Researcher: A phenylalanine in a loop sits amid the site on our target, the plug domain of the Escherichia coli vitamin B12 transporter BtuB. The binder is a 74-residue minibinder.

Target sequence: PRSTVLAPTTVVTRQDIDRWQSTSVNDVLRRLPGVDITQNGGSGQLSSIFIRGTNASHVLVLIDGVRLNLAGVSGSADLSQFPIALVQRVEYIRGPRSAVYGSDAIGGVVNIITT

Starting binder: QSLTEFRIDRVFVRGLKELARMILGGATLREVLREIERYRKEFFRIGRYDRRLARRKFRSFYNSVMDYVDEVNN

Backbone model:
Amino acid sequence: PRSTVLAPTTVVTRQDIDRWQSTSVNDVLRRLPGVDITQNGGSGQLSSIFIRGTNASHVLVLIDGVRLNLAGVSGSADLSQFPIALVQRVEYIRGPRSAVYGSDAIGGVVNIITT
Amino acid sequence: QSLTEFRIDRVFVRGLKELARMILGGATLREVLREIERYRKEFFRIGRYDRRLARRKFRSFYNSVMDYVDEVNN
């Protein structure tokens, strides 16, 4: 079926973040299944967030449900400064269910839930 | 995390959500820049004794908002 209720959903909890001693949201996102973060230009420059191994490689990043469409490009710099201490959990949806958020080029949605 | 940074961080997150909602809802660039300036004043009011921190947080805030403006206007 094109729409499945079994699409993978990953939840990263505050406990996970603390256990991993993550210091940035990018560190948390790098642990998500299939997610790559690459950095262009170095020195505090933008990173790209994408999903390996698929034509639908874009990742949509939301903060408490509010869309940040360039999080991959500007998100590296901004997500590295995003206050990780305020992150309660990260919800990650990959596969067909992520398409409910728009473009067929989006293969995953990350929703950062803050306290 | 210091109390100053905690307070700035809460304003940062609130501001990102508010600005993103405004931009998606069709706010003009002028309206966006005006609201950014209000947040700049707040960052520096909270961080008046740690201006390097306030500047760093504001730069990140500004870049995030303006990148979203560019995304929506493409």
């Amino acid at each position: 079926p094109r729409s499945t209720v079994l699409a993978p959903t990953t939840v990263v909890t505050r406990q996970d973040i603390d256990r991993w001693q993550s210091t940035s949201v990018n560190d948390v996102l790098r642990r998500l299944p299939g997610v790559d973060i690459t950095q262009n230009g170095g020195s505090g420059q933008l990173s790209s967030i994408f999903i390996r191994g698929t034509n639908a490689s874009h990742v949509l990043v939301l903060i408490d449900g509010v869309r940040l469409n360039l999080a991959g490009v500007s998100g590296s710099a901004d997500l590295s400064q995003f206050p990780i201490a305020l992150v309660q959990r990260v919800e990650y949806i990959r596969g067909p269910r992520s398409a409910v958020y728009g473009s067929d080029a989006i293969g995953g949605v990350v929703n950062i839930i803050t306290t | 995390q210091s109390l100053t940074e905690f307070r700035i961080d809460r304003v940062f997150v609130r501001g990102l959500k508010e600005l993103a909602r405004m931009i998606l809802g069709g706010a003009t660039l002028r309206e966006v820049l005006r609201e950014i300036e209000r947040y700049r004043k707040e960052f520096f009011r909270i961080g008046r004794y740690d201006r390097r921190l306030a500047r760093r947080k504001f730069r990140s805030f500004y870049n995030s908002v303006m990148d979203y403006v560019d995304e929506v206007n493409n």

How do they meet?

Modeller: All structures and binding outcomes here are computed, not measured. Binder helix 1 lies across the target's Phe82, Pro83 and Leu86 and reaches its Asp64. Helix 3 meets target loop residues Arg67 to Leu70, Asp78 and Gln81. Each design edits the best binder so far, the parent sequence.

Researcher: Following Glu71Ala in helix 3, how does the binder compare with the parent sequence?

Modeller: It probably binds worse, by prediction. Glutamate rests against the target's Asn69 and Leu70, while alanine touches Leu70 and Val73. Binder Tyr68 also leaves Asn69, so losing that residue may be the cost. Glu71 stays.

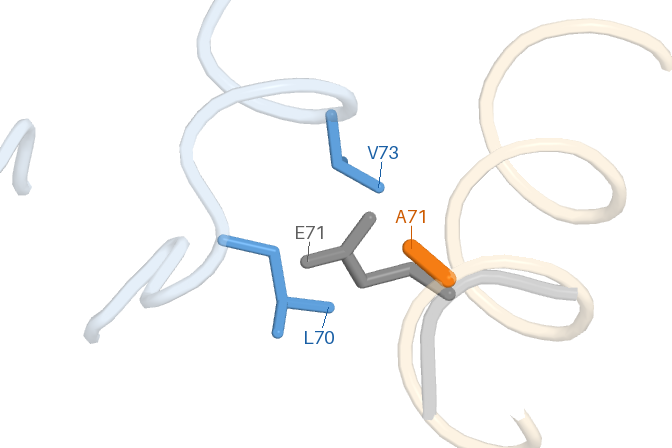
Glu71Ala, with the old side chain in gray, the new in orange, and target Leu70 and Val73 in blue. Each close-up shows one of several predicted models, with close polar atoms joined by dashes; the text goes by what most predictions agree on, which may be fewer bonds.

Researcher: Verdict on Glu71His?

Modeller: Predicted neutral, so it is not kept. Histidine gives up the target's Asn69, keeps Leu70, reaches Leu46 and Gly75, and hydrogen-bonds to the Ser76 backbone, apparently an even trade.

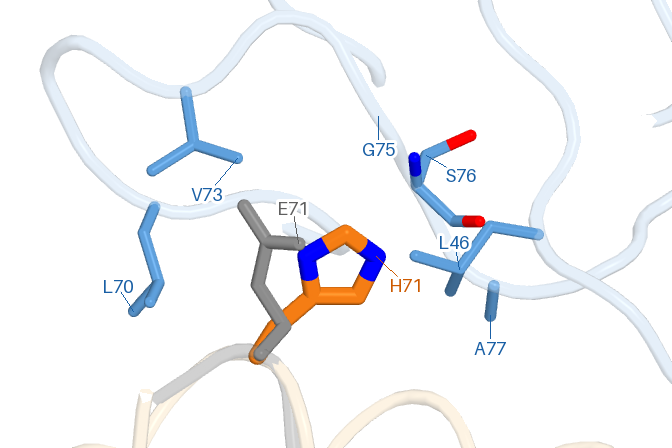
Glu71His with target Leu46, Leu70, Gly75 and Ser76.

Researcher: How do Asp9Phe, Lys57Tyr and Glu71His together affect the bound state?

Modeller: It is predicted to be greatly destabilised, with no reliable placement. In the parent sequence, Asp9 in helix 1 touches the target's Pro83 and Leu86, while Lys57 in helix 3 has no lasting contact. Glu71His alone is neutral, which casts suspicion on the other two.

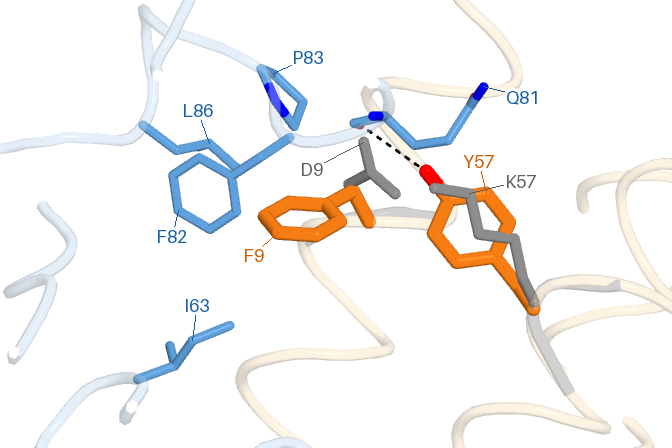
Asp9Phe and Lys57Tyr with target Gln81, Phe82, Pro83 and Leu86.

Researcher: Do Asp9Ala, Lys17Val and Ser64His leave binding intact?

Modeller: No, predicted binding is severely impaired, and the new contacts are uncertain. The edits remove the side chains that touch the target's Pro83, form a salt bridge with its Asp64 and hydrogen-bond to its Asp78, respectively. Their effects cannot be separated.

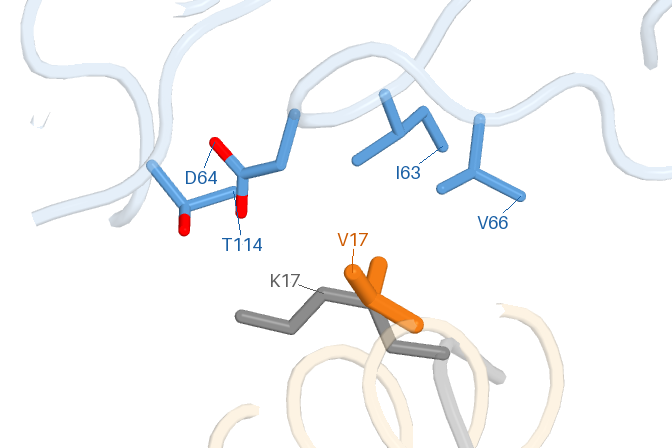
Lys17Val with target Ile63, Asp64, Val66 and Thr114.

Researcher: Is Val13Leu in helix 1 a gain-of-affinity edit?

Modeller: No, it sharply reduces predicted affinity. Valine nestles among the target's Phe82, Pro83 and Thr114, whereas the leucine design finds no convincing fit. Both are hydrophobic, so the space may be too tight for another carbon.

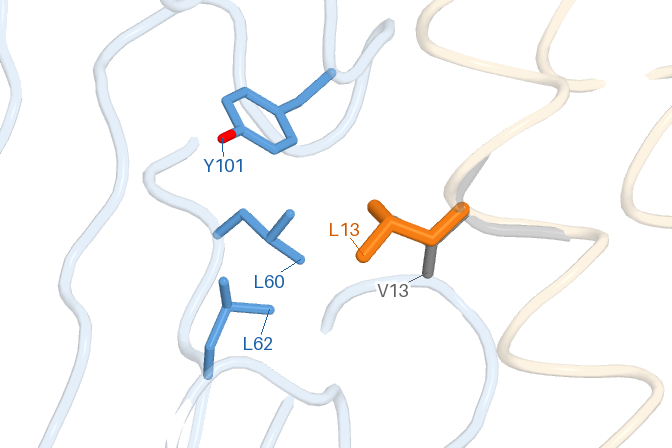
Val13Leu with target Leu60, Leu62 and Tyr101.

Researcher: Following Arg10Trp, how does binding compare?

Modeller: It is predicted to be worse. Arginine lies against the target's Leu86, and with tryptophan the binder's position is uncertain. A rigid ring may suit this spot less than a flexible chain.

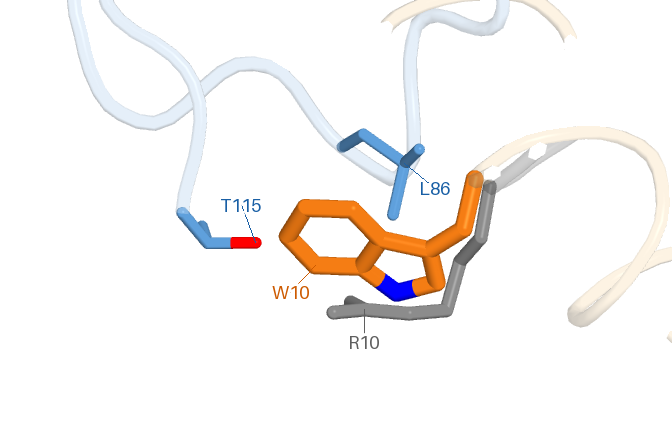
Arg10Trp with target Leu86 and Thr115.

Researcher: Verdict on Leu24Asn, further along helix 1?

Modeller: Strongly beneficial in the prediction, and this becomes the parent sequence. Leucine has no stable partner, but asparagine hydrogen-bonds to the backbone of the target's Arg67. Loops often leave backbone groups unpaired, and a short amide plausibly uses one to anchor this end of the helix.

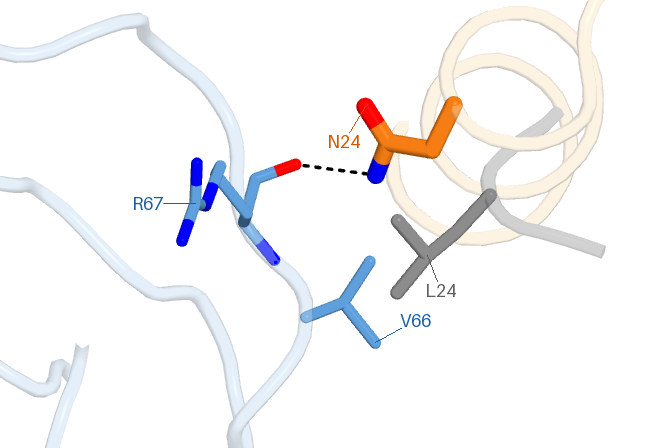
Leu24Asn with target Val66 and Arg67.

Researcher: How would you characterise the impact of Tyr68Val in helix 3?

Modeller: The modelled bound state is stabilised, and the edit carries forward. Tyrosine touches the target's Leu68 and Asn69, valine only Leu68, and binder Glu71 loses target Leu70. These losses do not explain the gain.

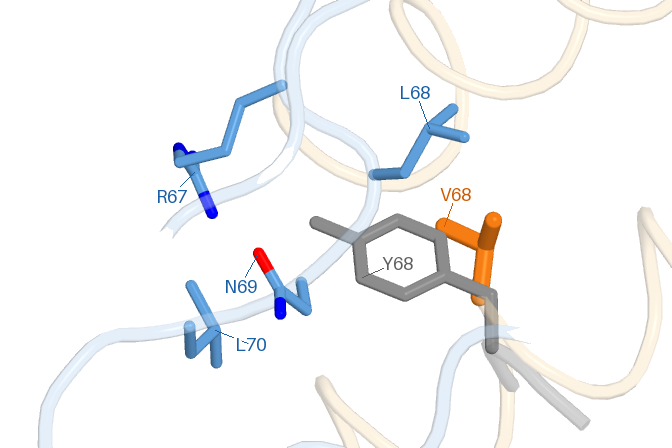
Tyr68Val with target Arg67, Leu68, Asn69 and Leu70.

Researcher: Does Asp9Tyr leave binding intact?

Modeller: No, it badly impairs predicted binding, leaving no trustworthy arrangement. Aspartate's place beside the target's Pro83 and Leu86 may call for its compact shape or its charge, and tyrosine has neither.

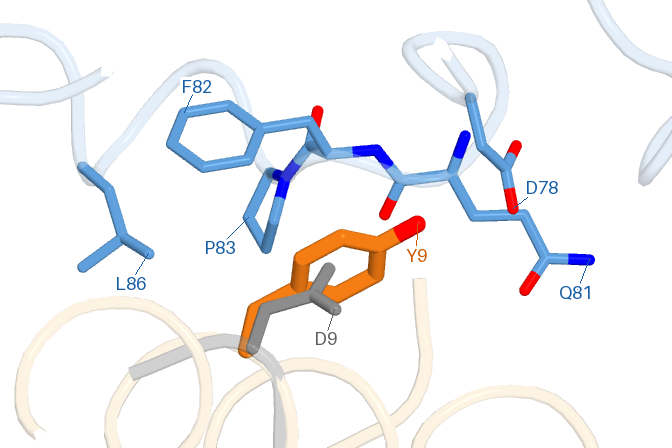
Asp9Tyr with target Phe82, Pro83 and Leu86.

Researcher: Does Asn74Trp, at the binder's tail, gain affinity?

Modeller: No, expected affinity is about unchanged, and Asn74 stays. Asparagine only grazes the target's Val73, and tryptophan finds no consistent partner, so its large surface seems to go unused.

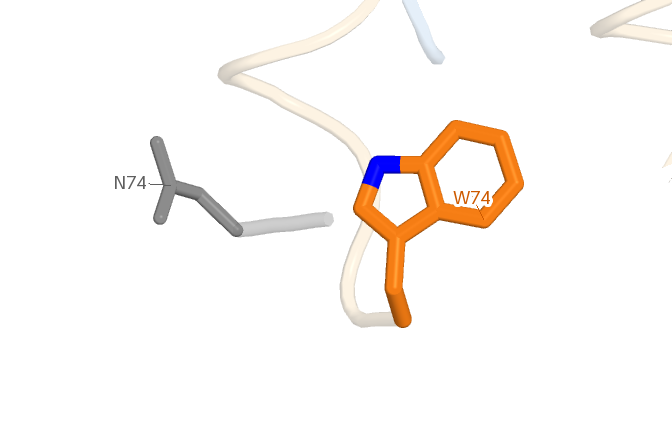
Asn74Trp, with no target residue near enough to draw.

Researcher: Following Lys17Leu, Glu71Ser and Asn74Leu, how does the binder compare?

Modeller: It is predicted to bind worse than the parent sequence. Leu17 still touches the target's Ile63 and Val66 but cannot form the Asp64 salt bridge. Ser71 keeps target Asn69 but lacks the bond that Glu71 now makes to the Ser76 backbone, and Leu74 has no regular contact. Either polar loss could matter, though neither is isolated.

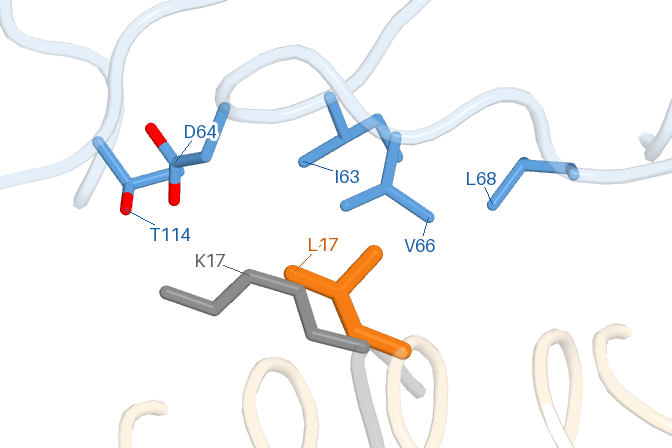
Lys17Leu with target Ile63, Asp64 and Val66.

Researcher: Verdict on Glu71Gln?

Modeller: Neutral as computed, and not adopted. Glutamine leaves the target's Asn69 and bonds to the backbone of Gly75 as well as Ser76. A negative charge seems dispensable here.

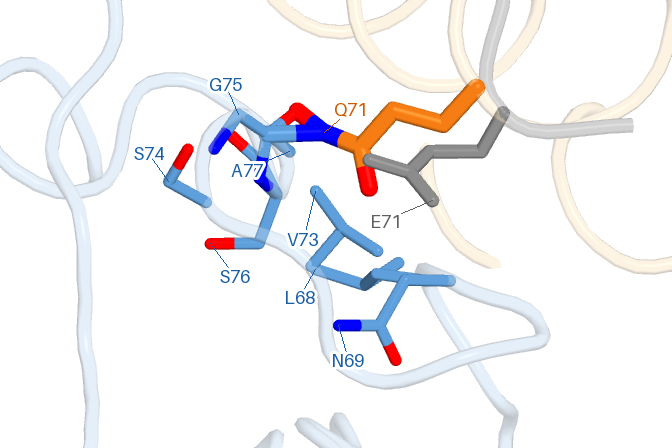
Glu71Gln with target Asn69, Gly75 and Ser76.

Researcher: What do Val13Phe, Asn24Gln and Glu71Leu do to the bound state?

Modeller: It is heavily destabilised in the prediction, with no dependable geometry. The edits enlarge the valine beside the target's Phe82, lengthen the amide bonded to its Arg67 and remove the group bonded to its Ser76. Crowding at binder position 13 would fit Val13Leu, but any of them could contribute.

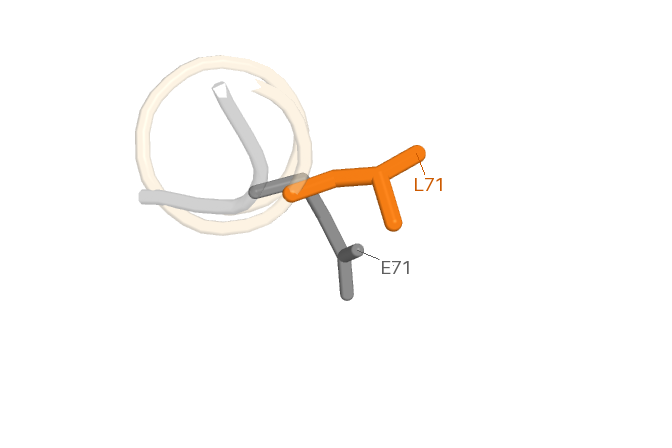
Glu71Leu, with no target residue within drawing range.

Researcher: Do Arg10Lys, Asp67Gln and Glu71Asn leave binding intact?

Modeller: Yes, predicted binding is essentially untouched. Lysine keeps the target's Leu86 and bonds to its Thr115 backbone. Gln67 removes a like charge near target Asp78 and bonds to Ser76, while Asn71 bonds to the target backbone at Leu68 and Ser76. The added bonds bring no net gain, perhaps because polar groups must shed water to form them. The parent sequence stands.

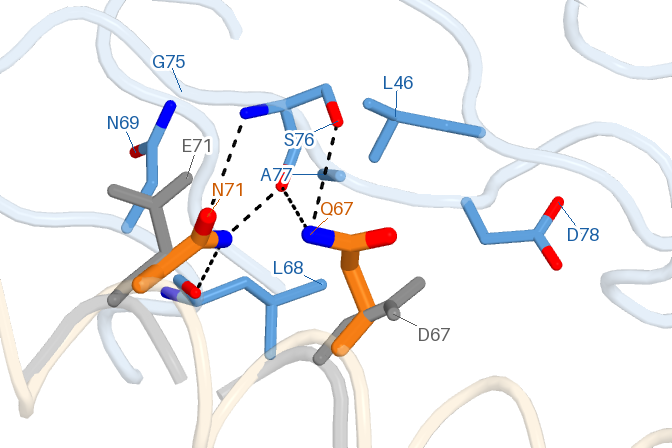
Glu71Asn and Asp67Gln with target Leu68, Asn69, Ser76 and Asp78.

Researcher: Is Asp9Met a gain-of-affinity edit?

Modeller: No, computed affinity falls steeply. The binder sits differently, with methionine on the target's Phe82 and Pro83 instead of Pro83 and Leu86. Aspartate may help set the helix's alignment, though its contacts do not show how.

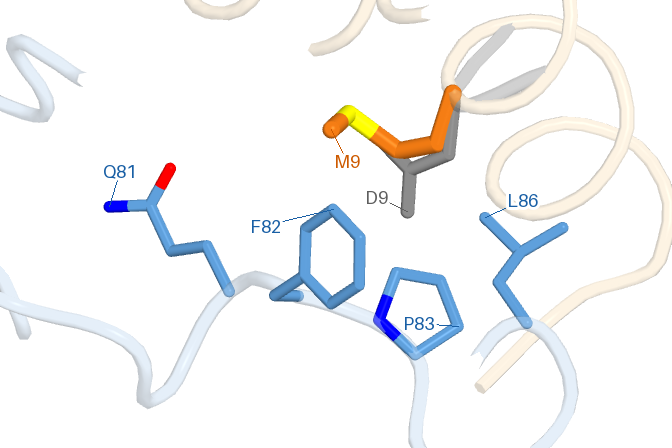
Asp9Met with target Gln81, Phe82, Pro83 and Leu86.

Researcher: Following Leu16Ile, Ser64Met and Val68Tyr, how does the binder compare?

Modeller: It is predicted to bind better, and all three carry forward. Ile16 keeps the target's Leu68 but releases Phe82. Ser64 has no persistent contact in the parent sequence, whereas methionine reaches the target's Gln81 and Phe82. The restored Tyr68 keeps target Leu68, adds Asn69 and hydrogen-bonds to Arg67. Methionine may cover what isoleucine vacates, but no edit earns the credit alone.

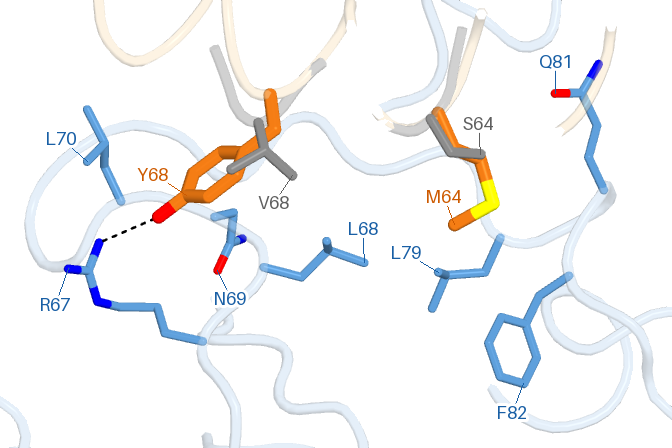
Val68Tyr and Ser64Met with target Arg67, Leu68, Asn69, Gln81 and Phe82.

Researcher: Which design is best overall?

Modeller: That one, which differs from the start by Leu16Ile, Leu24Asn and Ser64Met. It is predicted to bind far better than the start, with a confidently modelled interface.

Its sequence: QSLTEFRIDRVFVRGIKELARMINGGATLREVLREIERYRKEFFRIGRYDRRLARRKFRSFYNMVMDYVDEVNN

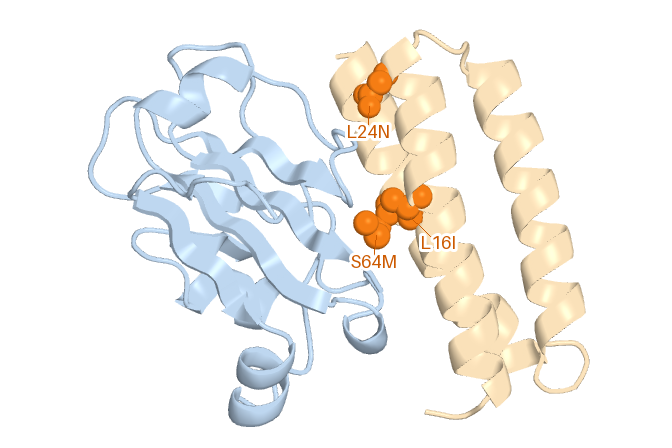
The final complex, with the target in pale blue, the binder in pale orange and side chains that differ from the start as orange spheres.

Researcher: What does this target want from a binder?

Modeller: The predictions favor hydrophobic cover for the target's Phe82, Pro83, Leu86 and Leu68, supplied by binder Phe6, Phe12, a compact Val13, Ile16 and Met64. Beside these, they favor a short amide at binder position 24 for target Arg67, the clearest single gain, and probably Lys17 opposite target Asp64.

On the binder, they also favor keeping Asp9 and a flexible, positive residue at 10. Position 68 takes valine or tyrosine depending on its neighbours, and 71 accepts several polar side chains, though alanine probably costs binding. They disfavor larger residues at 13, bulky hydrophobic ones at 9 and tryptophan at 10, and show no reward for bulk at the tail.